Reshaping a minibinder against a bacterial glyoxalase-family protein

Our target is a bacterial glyoxalase/fosfomycin resistance/dioxygenase domain-containing protein.

Target sequence: MANLNTVEIKSFVPAQDFELSQRFYQTIGFEMVSEFDGIAYFKSGSCSFLLQDFYEPVHCNNFLMHLLVEDAQSWYSFILGLNLDKEFGVKVTELIEQPWGMLEFCLTDPSGVLWRIGENQ

Starting minibinder: GPVAEFDALYDRLMATEDSAEAVELFRQMVELVKRYGAKGRERKFREANARAQRLYNQGVIQEFRDNQ

A model of the two together, with the target as the first chain:
Amino acid sequence: MANLNTVEIKSFVPAQDFELSQRFYQTIGFEMVSEFDGIAYFKSGSCSFLLQDFYEPVHCNNFLMHLLVEDAQSWYSFILGLNLDKEFGVKVTELIEQPWGMLEFCLTDPSGVLWRIGENQ
Amino acid sequence: GPVAEFDALYDRLMATEDSAEAVELFRQMVELVKRYGAKGRERKFREANARAQRLYNQGVIQEFRDNQ
Repeated sequence: MANLNTVEIKSFVPAQDFELSQRFYQTIGFEMVSEFDGIAYFKSGSCSFLLQDFYEPVHCNNFLMHLLVEDAQSWYSFILGLNLDKEFGVKVTELIEQPWGMLEFCLTDPSGVLWRIGENQ
Repeated sequence: GPVAEFDALYDRLMATEDSAEAVELFRQMVELVKRYGAKGRERKFREANARAQRLYNQGVIQEFRDNQ
């Protein structure tokens, strides 16, 4: 049998202002593990992604990330307490129990990338 | 009956492009499934779930653009 085991899957998340996006993700609790030549590697526990210094409006404005968390209320309260709109100009929805069984909210990053952050109910 | 009501909600959900309407229609479908079960309607329930989430994503994206 061929070895088809996987190790990790990551998205390349676009950034209009690469350094501003780096600060944003560190502020919301991701660790920047490494950065080189327009690619930054971010982790939180077992979750990870790559931030790229690349921006196309149609691509970025339709880019979605889904983050499944253990406690959506804690994340929501944490995010609200950071007052992100002042430095980053980002938007946060209300925390809502959706009919698909997710307690969730949405958060944009500074480039317009949409994050759905939620907890299975 | 509840089967006819479920099918009517499904048909309306498949016809709408309005994200708030789609989410509300699916919420009503979830309430029917909670009370009466989903036997024989599992595929339609999965399709409704997928469509409601797709329209919700599009609605949130559009709302954020409009408030840029």

Every structure and binding outcome here is a computed prediction, not a measurement.

We begin with the binder changes Asn57→Thr, Gln58→Lys and Glu63→Asp. Only Asn57 steadily meets the target, touching its Leu64 and hydrogen-bonding to its Arg116. This mutant is predicted to be a stronger binder, and becomes the parent sequence. Threonine keeps both contacts, and the binder's Phe64 gains target Val92, but hydrogen bonds disappear elsewhere, so the contacts don't clearly explain the gain.

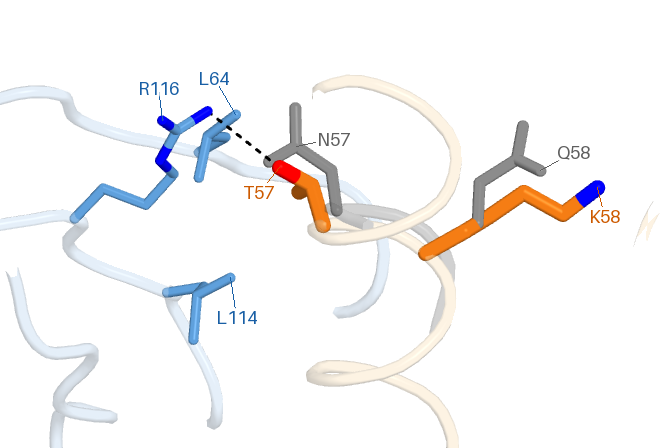
Asn57→Thr and Gln58→Lys, with old side chains gray, new ones orange, and target Leu64, Leu114 and Arg116 blue. Only one of the repeated predictions is pictured each time, with dashes for its possible hydrogen bonds; a bond that most other predictions lack is treated as absent in the text.

Next come Phe26→Trp, Phe64→Trp and Asn67→Asp. Phe26 rests on target Pro99 and Trp100, Phe64 covers target Lys91, Val92, Thr93, Thr108 and Leu114, and Asn67's backbone bonds to that lysine. Predicted affinity weakens greatly. Asp67 forms a salt bridge with the lysine, but Trp26 loses target Trp100 and Trp64 shifts toward target Gly89. The larger rings may not fit.

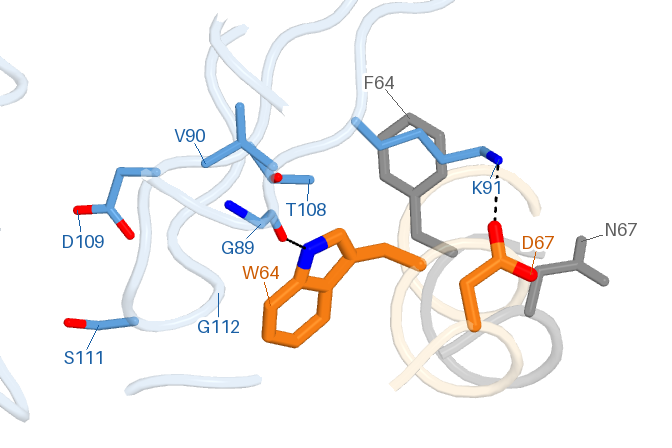
Phe64→Trp and Asn67→Asp, with target Gly89, Lys91 and Thr108.

Now take Arg27→Ser, Gln53→Trp and Phe64→Thr. Arg27 touches target Pro99, Gln53 lies against target Trp100 and hydrogen-bonds to target Arg116, and Phe64 covers its patch. The modelled grip is far worse. No reliable bound arrangement emerges, so contacts can't tell us why.

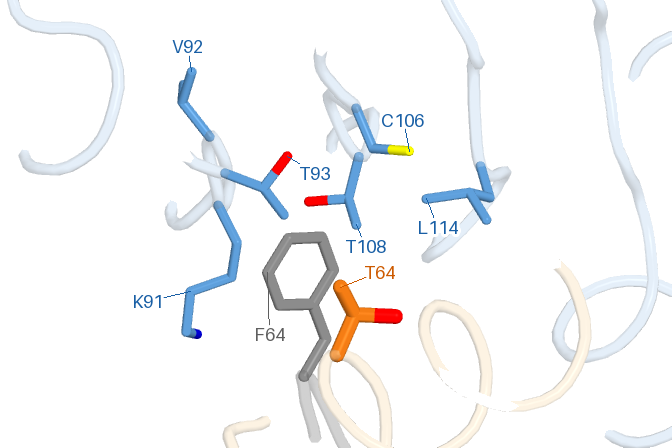
Phe64→Thr, with target Lys91, Thr108 and Leu114.

Phe26→Leu, Arg27→Glu and Val60→Lys alter two neighbours of target Pro99 and a valine resting on target Cys106 and Leu114. The expected effect on affinity is severely detrimental. Leu26 loses target Trp100, and Lys60 trades the valine's partners for target Thr93. Lost hydrophobic contact is a plausible cause.

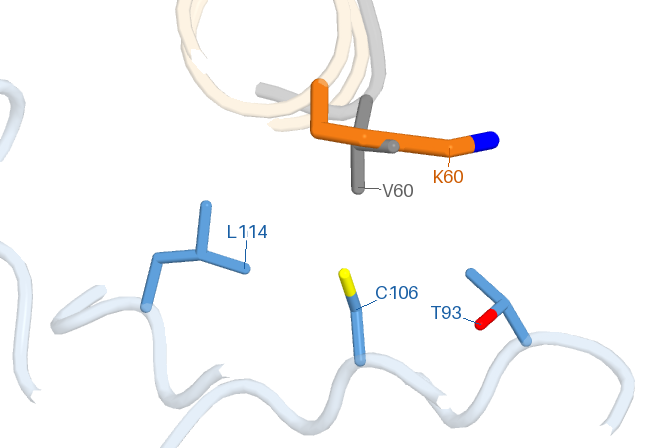
Val60→Lys, with target Thr93, Cys106 and Leu114.

Consider Ile61→Met, Phe64→Ile and Arg65→Lys. Ile61 and Phe64 share target Leu114, while Arg65 grazes target Asn61. This mutant is predicted to be about equally effective, and the parent sequence stays. Ile64 keeps only target Thr108, but Met61 adds target Asn62 and Leu64, and Lys65 hydrogen-bonds to that Asn62. Gains may offset losses.

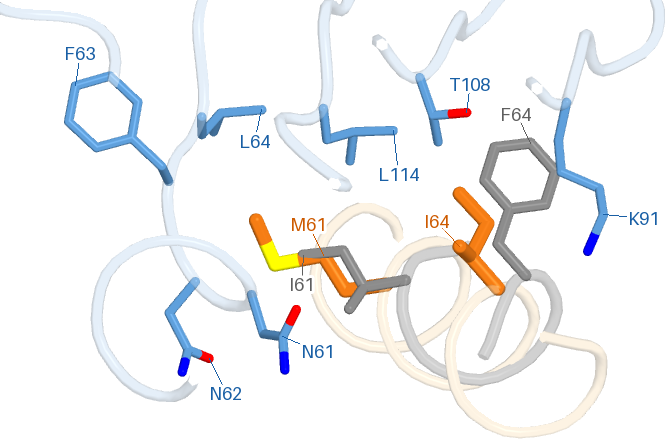
Phe64→Ile and Ile61→Met, with target Asn62, Leu64, Thr108 and Leu114.

We turn to Gln53→Tyr, Tyr56→Phe and Ile61→Val. Tyr56 hydrogen-bonds to target Gln98 and touches target Trp100 and Cys106, while Gln53 and Ile61 hold target Arg116 and Leu114, respectively. Computed affinity falls sharply. Both new rings contact the target, but the hydrogen bonds at those positions vanish, and the shorter Val61 hardly reaches. Packing alone may not replace those bonds.

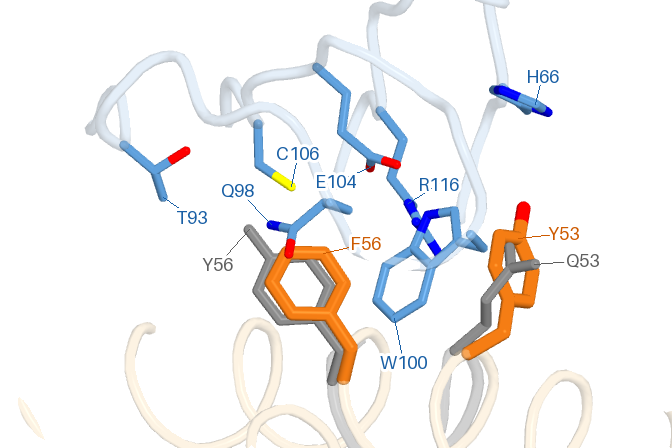
Tyr56→Phe and Gln53→Tyr, with target Gln98, Trp100 and Arg116.

Asn49→Val, Gln53→Asp and Tyr56→Asn all border target Trp100, which Asn49 only brushes. The binder is predicted to grip far worse. Asp53 makes a salt bridge with target Arg116 but sits near the negative target Glu104, and Asn56 loses target Gln98 and Cys106. Repulsion and the missing ring could both contribute.

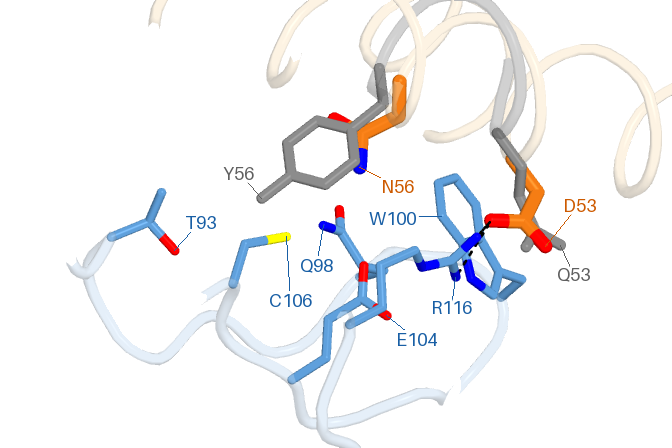
Tyr56→Asn and Gln53→Asp, with target Gln98, Trp100, Glu104 and Arg116.

In Gln53→Leu, Asn67→Asp and Gln68→Asp, we change a partner of target Arg116 and two residues beside target Lys91. The predicted effect is detrimental. Asp68 pairs with the lysine, but neither Leu53 nor the binder's Thr57 hydrogen-bonds to the arginine. A salt bridge at the chain's end is probably poor compensation.

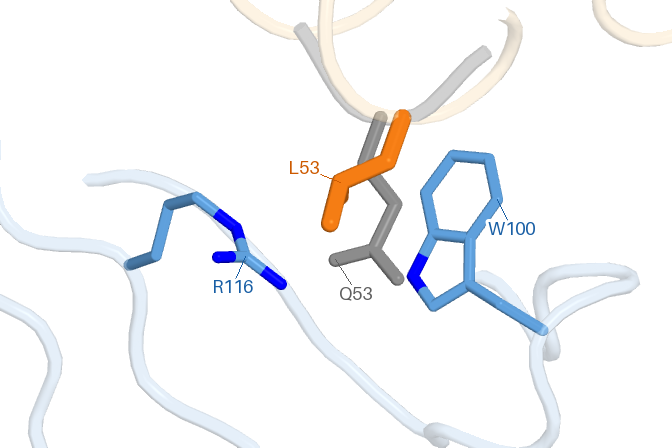
Gln53→Leu, with target Trp100 and Arg116.

What about Ala52→Trp, Gln53→Trp and Gln68→Trp? The first two positions touch target Trp100, and the third skims target Gly89 and Lys91. We get a much weaker predicted binder. It can't be placed on the target with confidence, so crowding by the bulky rings is only a guess.

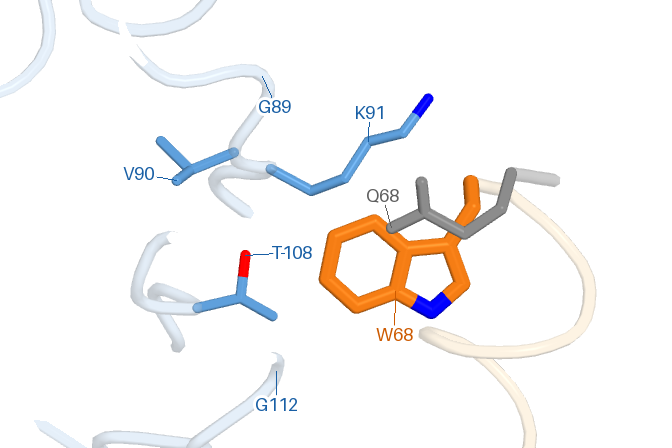
Gln68→Trp, with target Gly89, Val90 and Lys91.

Our next mutant carries Glu47→Gln, Ile61→Arg and Arg65→Trp. Glu47 has no lasting contact, Ile61 touches target Leu114, and Arg65 grazes target Asn61. Predicted affinity improves, and this becomes the parent sequence. Arg61 keeps the leucine contact, adds target Asn62, and hydrogen-bonds to the backbone of target Asn61 and Phe63. Gln47 and Trp65 make no steady contact, so arginine's long stem and polar tip offer a likely explanation, though no mutant isolates it.

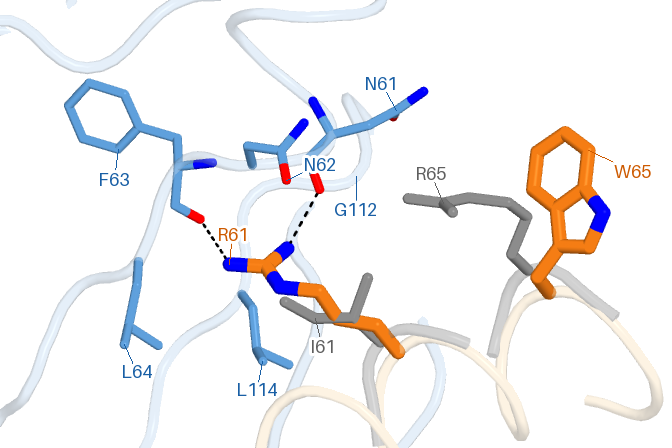
Ile61→Arg and Arg65→Trp, with target Asn61, Asn62, Phe63 and Leu114.

Arg27→Tyr, Gln53→Leu and Phe64→Gln replace partners of target Pro99, Arg116 and the Thr108 patch, respectively. The computed grip is far worse. Tyr27 bonds to the backbone of target Glu97, but Leu53 cannot hydrogen-bond to the arginine, and Gln64 merely brushes target Lys91. The vacated patch probably adds to the cost.

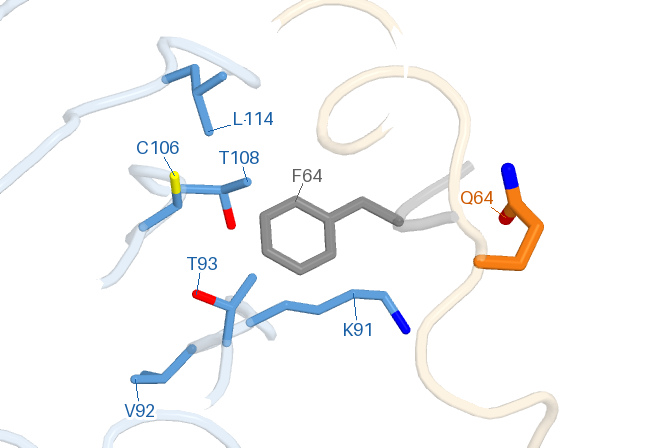
Phe64→Gln, with target Lys91, Thr93 and Thr108.

Now we have Thr57→Phe, Arg61→Ile and Gln68→Glu. Thr57 touches target Leu64, Arg61 bonds to the target's backbone, and Gln68 skims target Lys91. The expected effect is strongly detrimental. Ile61 gives up the backbone bonds, and Phe57 meets target Arg116 and Cys106, while the binder's Tyr56 loses that cysteine. The new ring may disturb its neighbour.

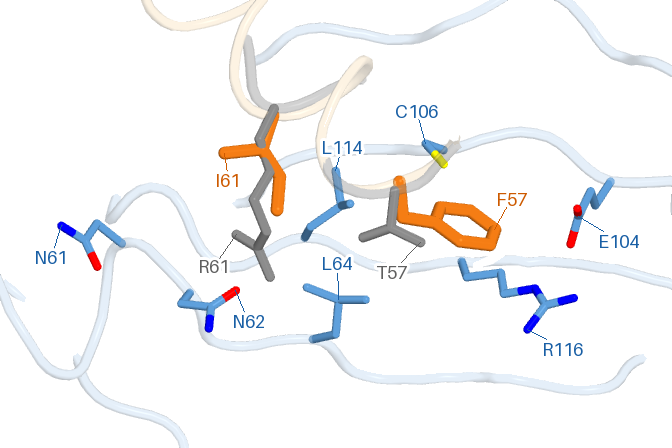
Arg61→Ile and Thr57→Phe, with target Asn61, Leu64, Cys106 and Arg116.

Asn49→Arg, Gln53→Arg and Arg61→Gln change two residues beside target Trp100 and the one holding the target's backbone. This is predicted to be a far weaker binder. Gln61 keeps the bond to target Asn61 but not target Phe63, and Arg53 sits close to target Arg116, where like charges probably repel.

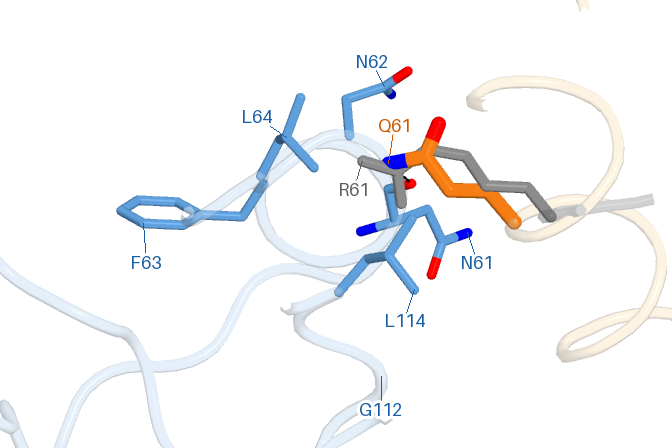
Arg61→Gln, with target Asn61, Phe63 and Leu114.

Take Phe26→Asp, Thr57→Lys and Phe64→Ile, at positions touching target Pro99 and Trp100, target Leu64, and the target's Thr108 patch. Modelled affinity drops steeply, and there is no trustworthy complex to inspect. Since Ile64 is tolerated in an earlier mutant, I suspect the new charges facing hydrophobic residues.

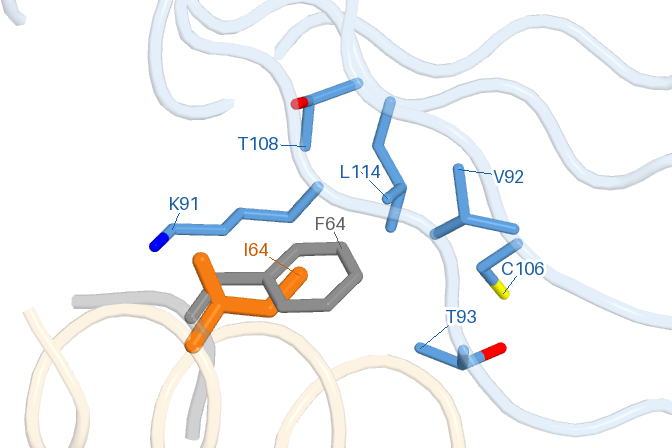
Phe64→Ile, with target Val92, Thr108 and Leu114.

Asp7→Asn, Ala20→Ser and Trp65→Arg fall one in each binder helix, none in steady contact with the target. The binder is predicted to grip better, and becomes the parent sequence. The new residues make no steady contact either. The binder's Arg27 regains a hydrogen bond to the backbone of target Glu97, but the cause of the improvement is unclear.

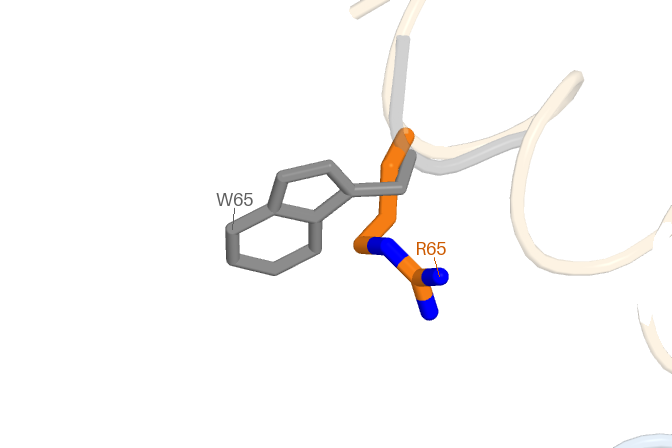
Trp65→Arg, with no target residue near enough to draw.

Next are Val23→Thr, Asn49→Ile and Phe64→Gln. Val23 touches target Pro99 and Trp100, Asn49 brushes that tryptophan, and Phe64 covers its patch. The predicted effect is detrimental. Thr23 loses the tryptophan, Gln64 keeps only target Lys91 and Thr108, and the binder's Arg27 and Tyr56 lose their hydrogen bonds. Polar replacements seem to cover these surfaces poorly.

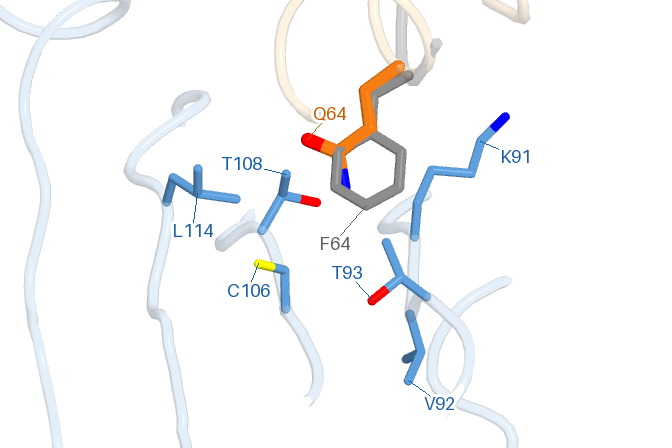
Phe64→Gln, with target Lys91, Thr108 and Leu114.

Arg27→Ala, Arg61→Glu and Phe64→Leu replace both arginines that bond to the target's backbone, along with the ring over target Thr108. The mutant is a weaker predicted binder. Neither alanine nor glutamate has a side chain suited to donating those bonds, and Leu64 misses target Val92 and Leu114. Any of these losses could matter.

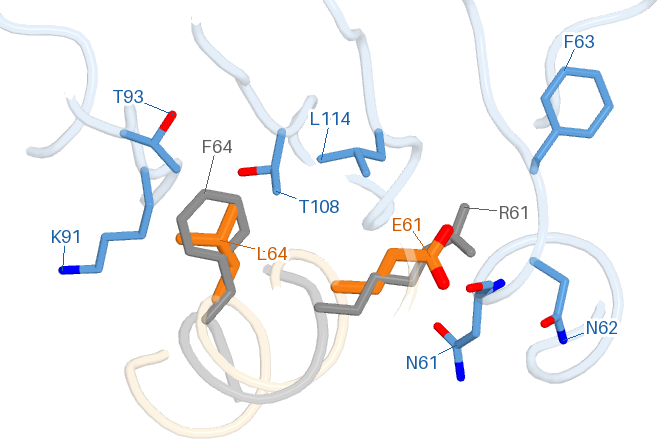
Phe64→Leu and Arg61→Glu, with target Asn61, Phe63, Thr108 and Leu114.

Val23→Leu, Gln53→Lys and Phe64→Asp alter two partners of target Trp100 and that same ring. Predicted affinity weakens greatly. Leu23 keeps the valine's contacts, but Lys53 loses the bond to target Arg116, and Asp64 exchanges broad packing for a hydrogen bond to target Thr108. Charge seems ill suited to these two sites.

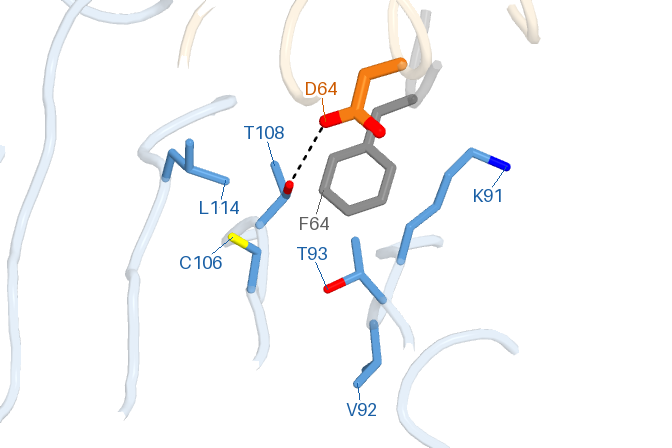
Phe64→Asp, with target Lys91, Thr108 and Leu114.

The best design overall carries Asp7→Asn, Ala20→Ser, Glu47→Gln, Asn57→Thr, Gln58→Lys, Ile61→Arg and Glu63→Asp. Its interface is confidently modelled, and it is predicted to bind far better than the start.

Final sequence: GPVAEFNALYDRLMATEDSSEAVELFRQMVELVKRYGAKGRERKFRQANARAQRLYTKGVRQDFRDNQ

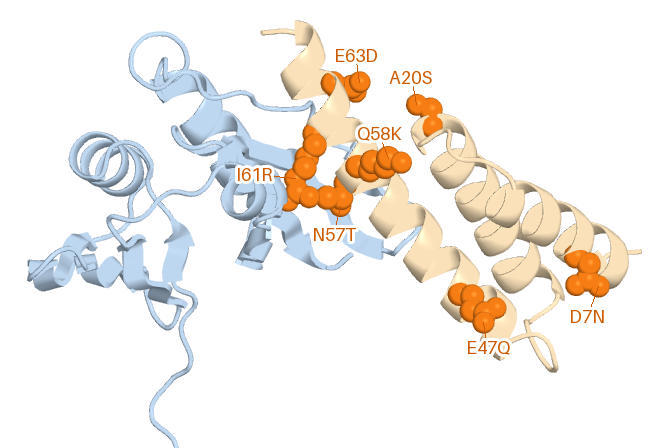
The final complex, with the target pale blue, the binder pale orange, and side chains that differ from the start as orange spheres.

So what does this target want? The changes come in groups, so each preference is an inference. On the binder's second helix, the predictions favor hydrophobic Val23, Phe26 and Val30 around the target's Pro99–Trp100 loop, with Arg27 reaching the backbone nearby.

On the third helix, they favor a neutral hydrogen-bonding Gln53 near the target's oppositely charged Glu104 and Arg116, and Tyr56 with both ring and hydroxyl. They also favor compact Thr57 and Val60, a long hydrogen-bond donor in Arg61, and Phe64 spread across the target's patch of Lys91, Val92, Thr93, Thr108 and Leu114.

The predictions argue against charge or bulk at binder positions 53 and 57, charge at 26 or 60, and polar or oversized residues at 64. In these mutants, a new salt bridge never makes up for the packing and hydrogen bonds lost alongside it.